# Stepwise design of a nanobody against an ADF-H domain-containing protein

The target is an ADF-H domain-containing protein from *Octactis speculum*.

Target sequence: MASGIGVSDEAIALFEEFKLKKTSFGYLVFKIDGAEVVLDYGEDKTMPYADFAAEVAAKHPDDPRYLVIDYEYKTSDGRDADKIIFITWQPEYCSPRKKMPYSSTKLSLTSALVGIAKNLNATEISELDEAILLAECNKI

Starting nanobody (VHH), numbered sequentially along the chain: EVQLVESGGGLVQAGGSLGLSCSASGLTFSLLSMGWYRQAPGKQREFVARISIFGSTNYADTVKGRFTISRDNAKNTVYLQMNSLKPEDTAVYYCSSTDRRGVKYWGQGTLVTVSS

Predicted complex (target, then binder):
């Protein structure tokens, strides 16, 4: 069901710059603000993924967020690669009232952010484990 | 106009300590990710330390345990405390920042020379 929540033009423009590697970000964090999905903040590509995941869990223990990661990894045959991974963060402590807009808006957002390779859900920090991302990226 | 101005560089004996600072203007400092990079003669610029908008810190393996990055949002300043300095730490040290749009800014650099 469409939620009536849109995606800000600024969020889409930033994602396009991010996808094209025109920013120094390796991570984008989006939130719902009123009637729109907007950028909450970005994190520098020099931040290790494990530190990014820990920061998300620590700073948003009871609020949902959308996470967009330009994940750099080695393929199973040893080549360098990257994929844009989308994660819906909906922590277990978060009320259904906070979660529902994020669940209902997800398709609109992922349709607007063209180029997402993997789409995951997480409710606790163990579901943000880097091993999960690597396993997903090595699937065809 | 964003300006990053480093200070505190100089000559120091091996095993010594030196504190660098970087003042930022032209942007809202609390919304900036801040970092330090360095470039030794004949080498590529390399990452040294970073501090996130939330205060989370990360370091290059070569400096971990010896260098400490910190920030003072009230003074719009990021610091790099360098202890147990080695001749290999000799480099021009650059302050960097990344704004909310992911644009990276650089200072002009400050020279640190560590003599043996």
């Amino acid at each position: 069901m469409a939620s009536g929540i849109g995606v800000s033009d600024e969020a889409i423009a930033l994602f396009e710059e991010f996808k094209l590697k025109k920013t120094s970000f390796g991570y984008l964090v989006f939130k719902i603000d009123g009637a729109e999905v907007v950028l909450d903040y970005g994190e520098d590509k020099t931040m290790p993924y494990a530190d990014f995941a820990a920061e998300v869990a620590a700073k948003h223990p009871d609020d949902p967020r959308y996470l967009v990661i330009d994940y750099e990894y080695k393929t199973s045959d040893g080549r360098d690669a990257d994929k844009i991974i989308f994660i819906t963060w909906q922590p277990e402590y978060c009320s259904p009232r906070k979660k529902m807009p994020y669940s209902s808006t997800k398709l609109s957002l992922t349709s607007a952010l063209v180029g997402i390779a993997k789409n995951l859900n997480a409710t606790e920090i163990s579901e943000l484990d880097e091993a999960i991302l690597l396993a997903e990226c090595n699937k065809i | 106009e964003v300006q990053l101005v480093e200070s505190g560089g100089g000559l120091v004996q091996a095993g010594g300590s030196l504190g660098l600072s970087c003042s930022a203007s032209g942007l809202t400092f609390s919304l900036l990710s801040m970092g330090w990079y360095r470039q030794a003669p004949g080498k590529q610029r390399e990452f040294v330390a970073r501090i996130s908008i939330f205060g989370s810190t990360n370091y290059a393996d070569t400096v971990k345990g010896r260098f400490t990055i910190s920030r003072d949002n009230a003074k719009n300043t990021v610091y790099l405390q360098m202890n147990s300095l080695k001749p290999e730490d000799t480099a021009v040290y650059y302050c960097s920042s990344t704004d909310r749009r992911g644009v990276k800014y650089w200072g002009q650099g400050t020279l640190v020379t560590v003599s043996s």

All structures and binding outcomes described here come from computation, not from experiment.

## 1. R100→Y

In the starting design, which is the first template, binder R100 in CDR3 hydrogen-bonds to the backbone of target L39 and D40. With tyrosine in its place, predicted binding is weaker. Y100 only grazes target F25 and L39, and binder R50 loses its hydrogen bond to the backbone of target T46. The ring probably does not make up for the lost polar contacts, and the template stays.

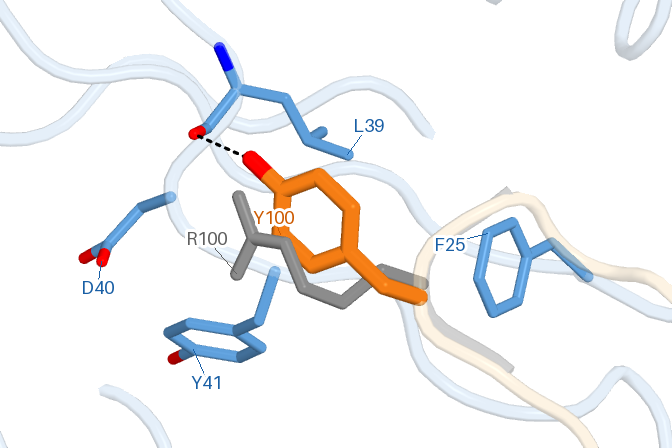
R100→Y, with the old side chain in gray, the new one in orange, and target F25, L39, D40 and Y41 in blue. Only one of the repeated predictions is pictured each time, with dashes for its possible hydrogen bonds; the text follows the consensus of the predictions, so the two can differ.

## 2. G102→S

Binder G102 in CDR3 uses its backbone to hydrogen-bond with both the backbone and side chain of target S24. The serine variant ranks far lower and is dropped. It cannot be placed on the target with confidence. Glycine allows close approach and unusual backbone angles, either of which the pairing with S24 may need.

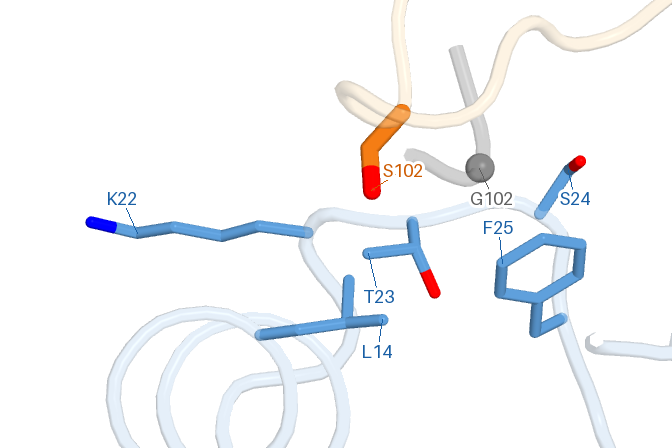
G102→S, laid onto the template's pose, near target L14, K22, T23, S24 and F25.

## 3. S56→T/R100→Y/V103→R

Binder S56 in CDR2 hydrogen-bonds to target E55. In CDR3, R100 bonds to the backbone of target L39 and D40, while V103 has no lasting contact. The combined variant scores above the template and replaces it.

T56 keeps the bond to E55, Y100 brushes target L14, F25 and L39, and R103 finds no regular partner. Since R100→Y alone is unfavorable, the gain probably involves one or both of the other swaps, although the contacts do not explain it.

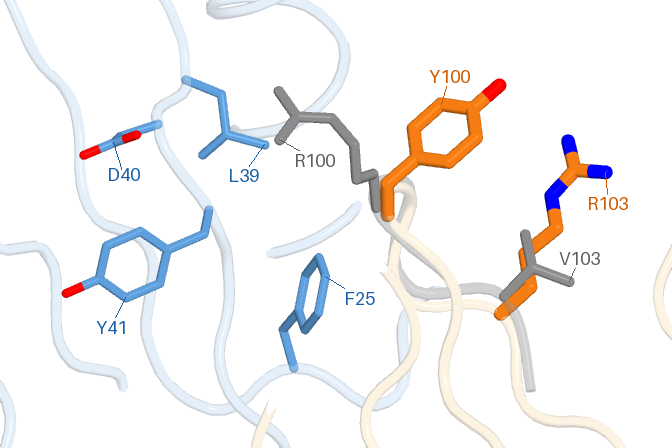
R100→Y/V103→R, with target F25, L39, D40 and Y41.

## 4. S33→T/F54→Y/R101→E

Binder S33 in CDR1 has no consistent contact, F54 in CDR2 rests against target Y41, E55 and K59, and R101 in CDR3 skims target L14, E17, T23 and F25. Together, the swaps are predicted to be very harmful, and none is kept. No reliable pose emerges. E101 may be repelled by target E17, or the added hydroxyl of Y54 may crowd its neighbors, but the effects cannot be separated.

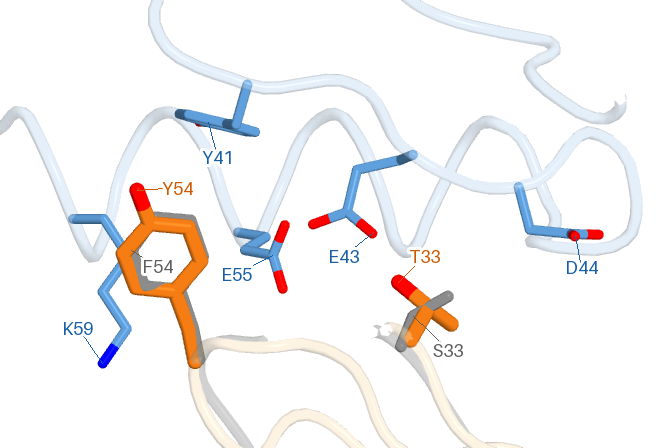
S33→T/F54→Y, superimposed on the template's pose, with target Y41, E43, D44, E55 and K59.

## 5. S52→K/R101→E/G102→N

In the template, S52 in CDR2 hydrogen-bonds to target E55, R101 lies loosely by target L14, E17, T23 and F25, and G102 pairs with target S24. Predicted binding is much weaker after these swaps, so the template stands. The variant's position on the target is uncertain. Losing glycine could be enough, given step 2, though the long lysine and the charge reversal may also contribute.

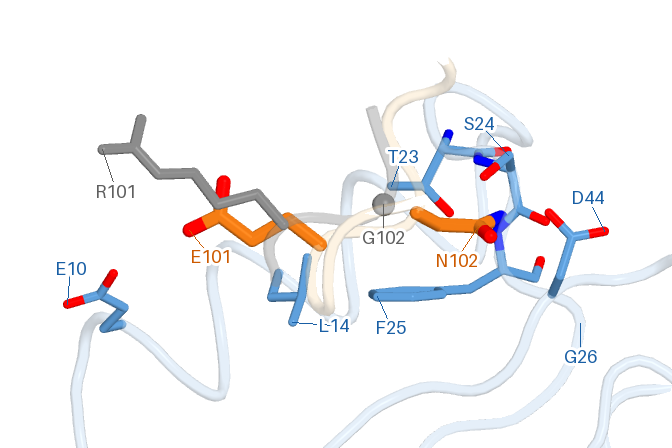
R101→E/G102→N, laid onto the template's pose, with target residues including E10, L14, S24 and F25.

## 6. R50→I

Binder R50 in CDR2 hydrogen-bonds to the backbone and side chain of target T46 and lies against T46 and M47. The isoleucine variant ranks higher and becomes the template.

I50 packs against target D44, and elsewhere binder R101 gains a salt bridge with target E17. A compact, nonpolar side chain may be less costly to bury here than a flexible, charged one, even though hydrogen bonds are given up. The new salt bridge may also help.

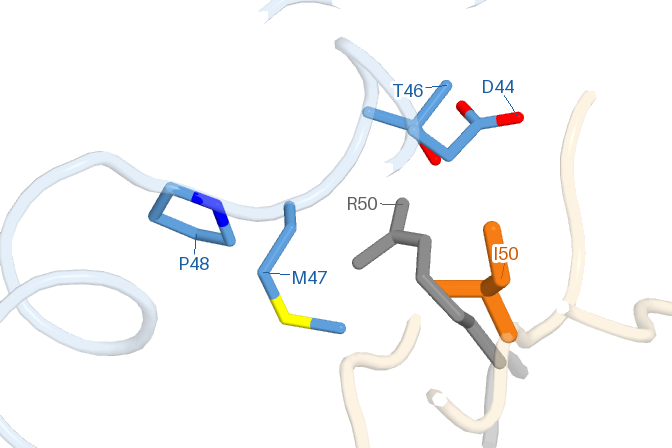
R50→I, with target D44, T46, M47 and P48.

## 7. Y100→S

Binder Y100 now leans on target L39. Swapping it for serine is predicted to be harmless but brings no clear gain, so tyrosine stays. S100 lightly contacts target L14, F25 and L39, and binder framework residue F47 comes to rest on target T46. The aromatic ring appears to be dispensable.

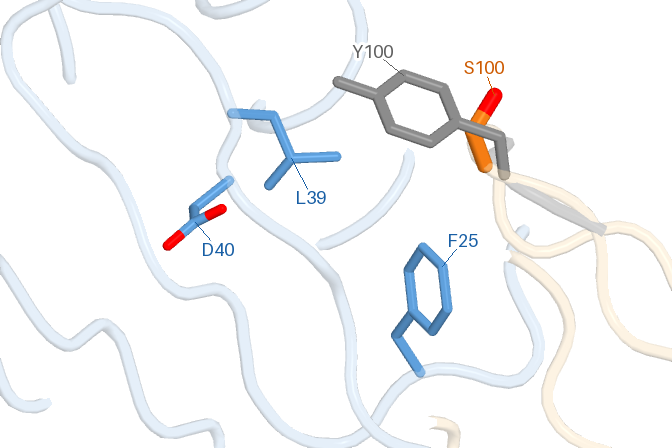
Y100→S, with target F25, L39 and D40.

## 8. T56→S

Binder T56 sits against target M47 and hydrogen-bonds to target E55. Restoring the original serine gives a design that scores below the template, and T56 is retained.

S56 makes the same contacts, but the salt bridge from binder R101 to target E17 disappears. Threonine's branched side chain may steady CDR2 and thereby the whole pose, although the local contacts show no difference. The result suggests that S56→T contributes to the gain in step 3.

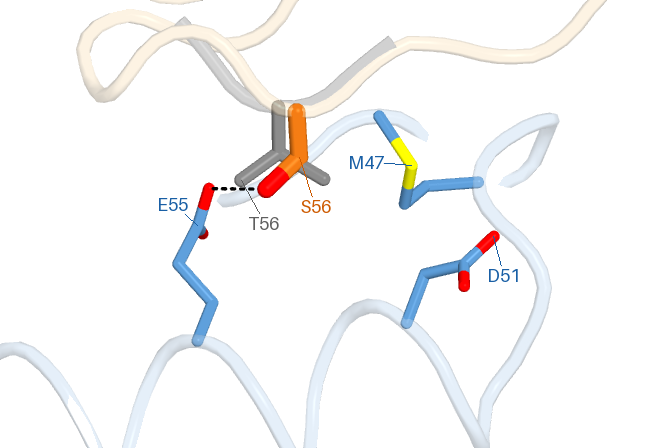
T56→S, with target M47, D51 and E55.

## 9. G102→V

This swap puts a branched, nonpolar side chain on binder G102, whose backbone pairs with target S24. It is predicted to be strongly harmful and is discarded. The modelled complex is too uncertain to assign contacts. Valine restricts backbone angles and adds bulk, which probably disfavors the loop shape that glycine permits.

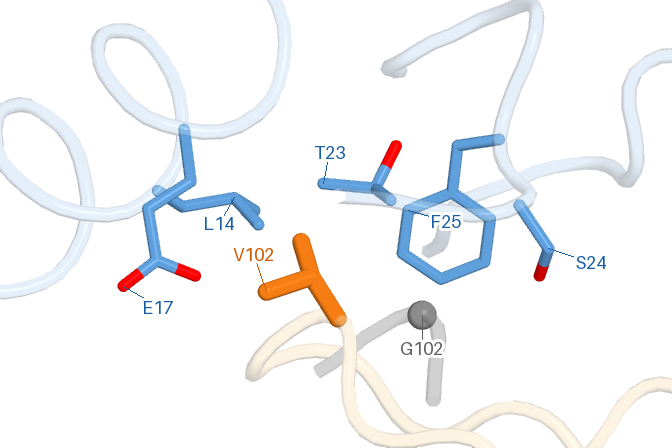
G102→V, with target L14, E17, T23, S24 and F25.

## 10. G102→W

Here a large aromatic residue replaces binder G102, the hydrogen-bonding partner of target S24. The variant ranks far lower, leaving the template in place.

W102 spreads over target A13, L14, E17, T23 and F25, and binder F47 meets target T46. However, the backbone bonds to S24 are gone, as is the salt bridge between binder R101 and target E17. Broad new packing apparently cannot replace these specific polar contacts.

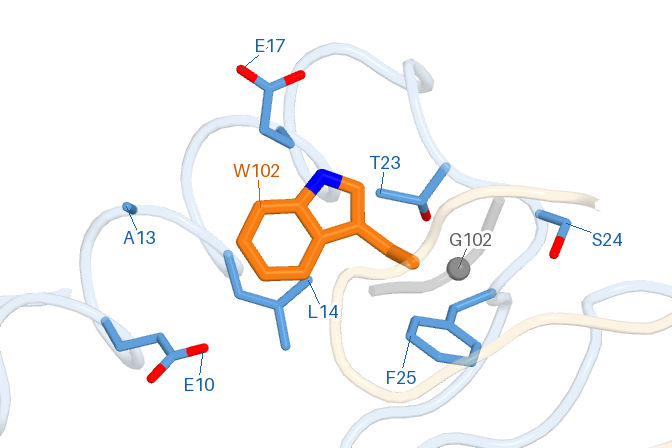
G102→W, with target E10, A13, L14, E17, T23, S24 and F25.

## 11. T56→F/Y100→M/K104→Y

Binder T56 contacts target M47 and bonds to E55, Y100 rests on target L39, and K104 in CDR3 forms a salt bridge with target D44. With all three swapped, the design scores far below the template and is set aside.

F56 lies against E55 without a hydrogen bond, M100 grazes target L14, F25, L39 and D40, and Y104 packs against target S24 with no salt bridge. Binder F47 and T98 gain packing with target T46 and S24, respectively. The likely cost is that acidic target residues lose polar partners, but no single swap can be blamed.

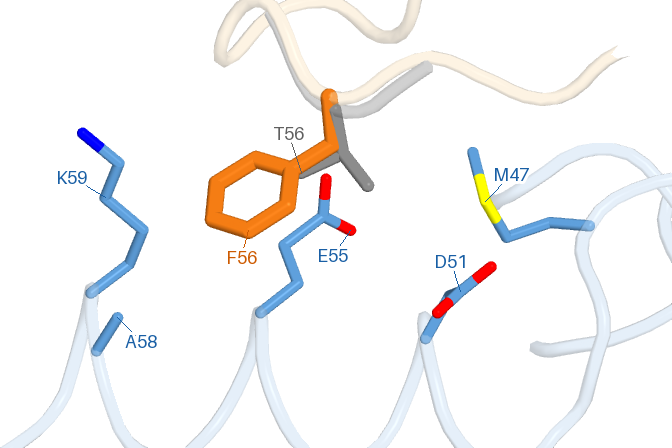
T56→F, with target M47, D51, E55, A58 and K59.

## 12. Y100→I

Isoleucine replaces binder Y100, which lies against target L39. Predicted binding is essentially unchanged, and the template keeps tyrosine. I100 makes only glancing contact with target L14, F25, L39 and D40. As in step 7, the position seems fairly indifferent to the size of an uncharged side chain.

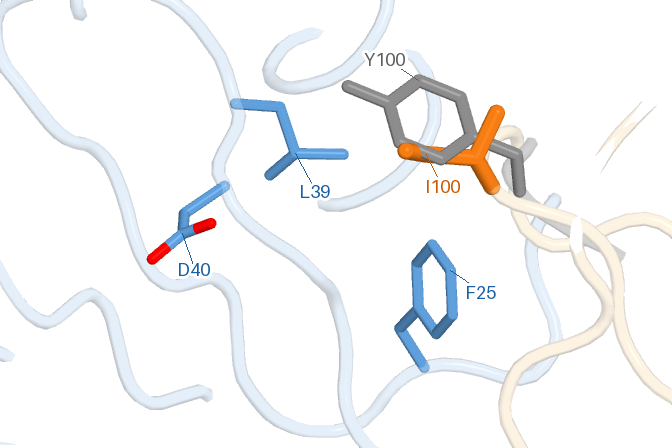
Y100→I, with target F25, L39 and D40.

## 13. S33→I

Binder S33 in CDR1 only just reaches target D44. The swap to isoleucine is predicted to be helpful and is carried into the template.

I33 nestles against target F25, E43 and D44. Binder F47 also packs against target T46, and binder R101 gains a hydrogen bond to the backbone of target E10. The larger side chain probably fills space that serine leaves open, meeting the F25 ring and the nonpolar portions of the acidic residues.

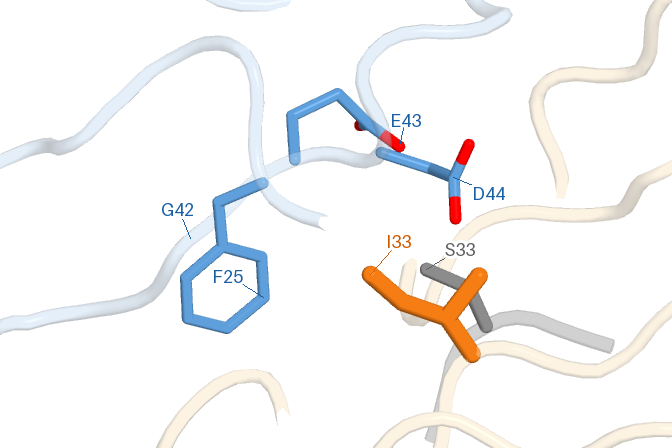
S33→I, with target F25, G42, E43 and D44.

## 14. S52→R

Binder S52, which hydrogen-bonds to target E55, becomes arginine. Predicted binding is far weaker, and the swap is rejected. No dependable binding mode is found. Although a positive charge might suit E55, there is probably too little room for a long side chain, which would also fit the lysine-containing variant in step 5.

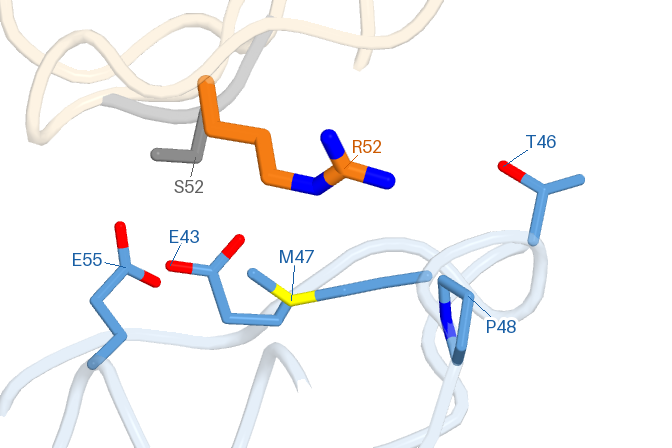
S52→R, with target E43, T46, M47, P48 and E55.

## 15. G102→L

Leucine takes the place of binder G102 opposite its backbone's partner, target S24. The design ranks much lower and is not adopted. Its placement on the target is unresolved. As with the other swaps here, adding a side chain probably disturbs the close backbone pairing.

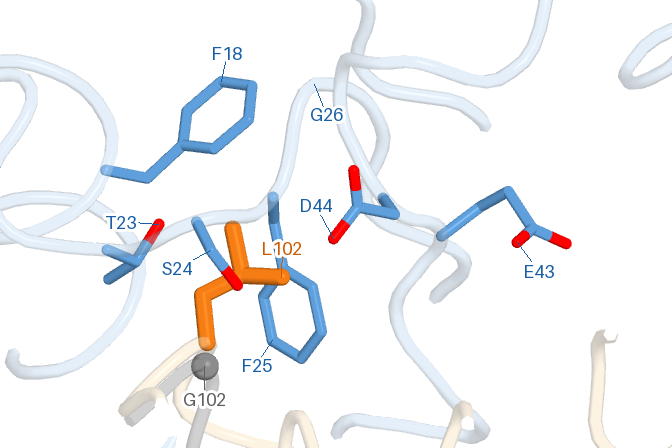
G102→L, laid onto the template's pose, with target residues including F18, T23, S24, F25 and D44.

## The final design

The best design is the template from step 13, which carries S33→I/R50→I/S56→T/R100→Y/V103→R. It ranks far higher than the starting nanobody, and its interface is predicted with confidence.

Final sequence: EVQLVESGGGLVQAGGSLGLSCSASGLTFSLLIMGWYRQAPGKQREFVAIISIFGTTNYADTVKGRFTISRDNAKNTVYLQMNSLKPEDTAVYYCSSTDYRGRKYWGQGTLVTVSS

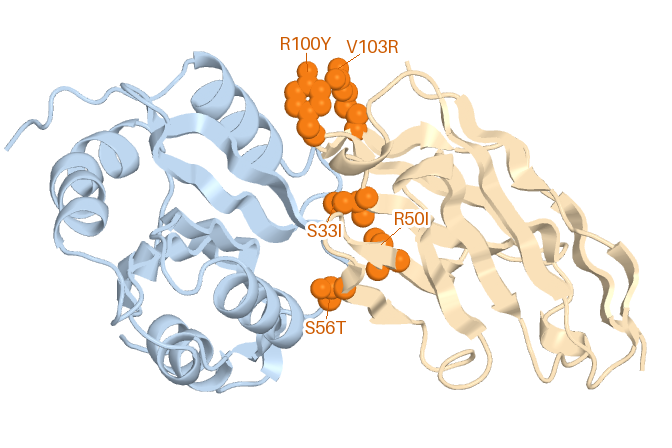
The whole final complex, with the target in pale blue, the binder in pale orange, and side chains that differ from the start as orange spheres.

## What this target wants from a binder

In CDR3, the predictions favor glycine at 102, with its backbone bonded to target S24. Around it, binder T98 contacts target S24 and F25, K104 forms a salt bridge with target D44, and R101 reaches target E10 and L14. Position 100 accepts tyrosine, serine or isoleucine about equally, although arginine ranks above tyrosine in the starting design. R103 has no evident role at the interface.

Near target D44, the predictions favor nonpolar isoleucine at binder positions 33 and 50. At target E55, they favor small hydroxyl-bearing partners: serine at 52, and threonine over serine at 56. Binder I53 and F54 cover target Y41, while binder F47 and N58 meet the target loop around T46.

The predictions argue against any side chain tried at 102 and against a long basic residue at 52. An acidic residue at 101 and aromatic residues at 56 or 104 are also suspect, though they appear only in combined swaps.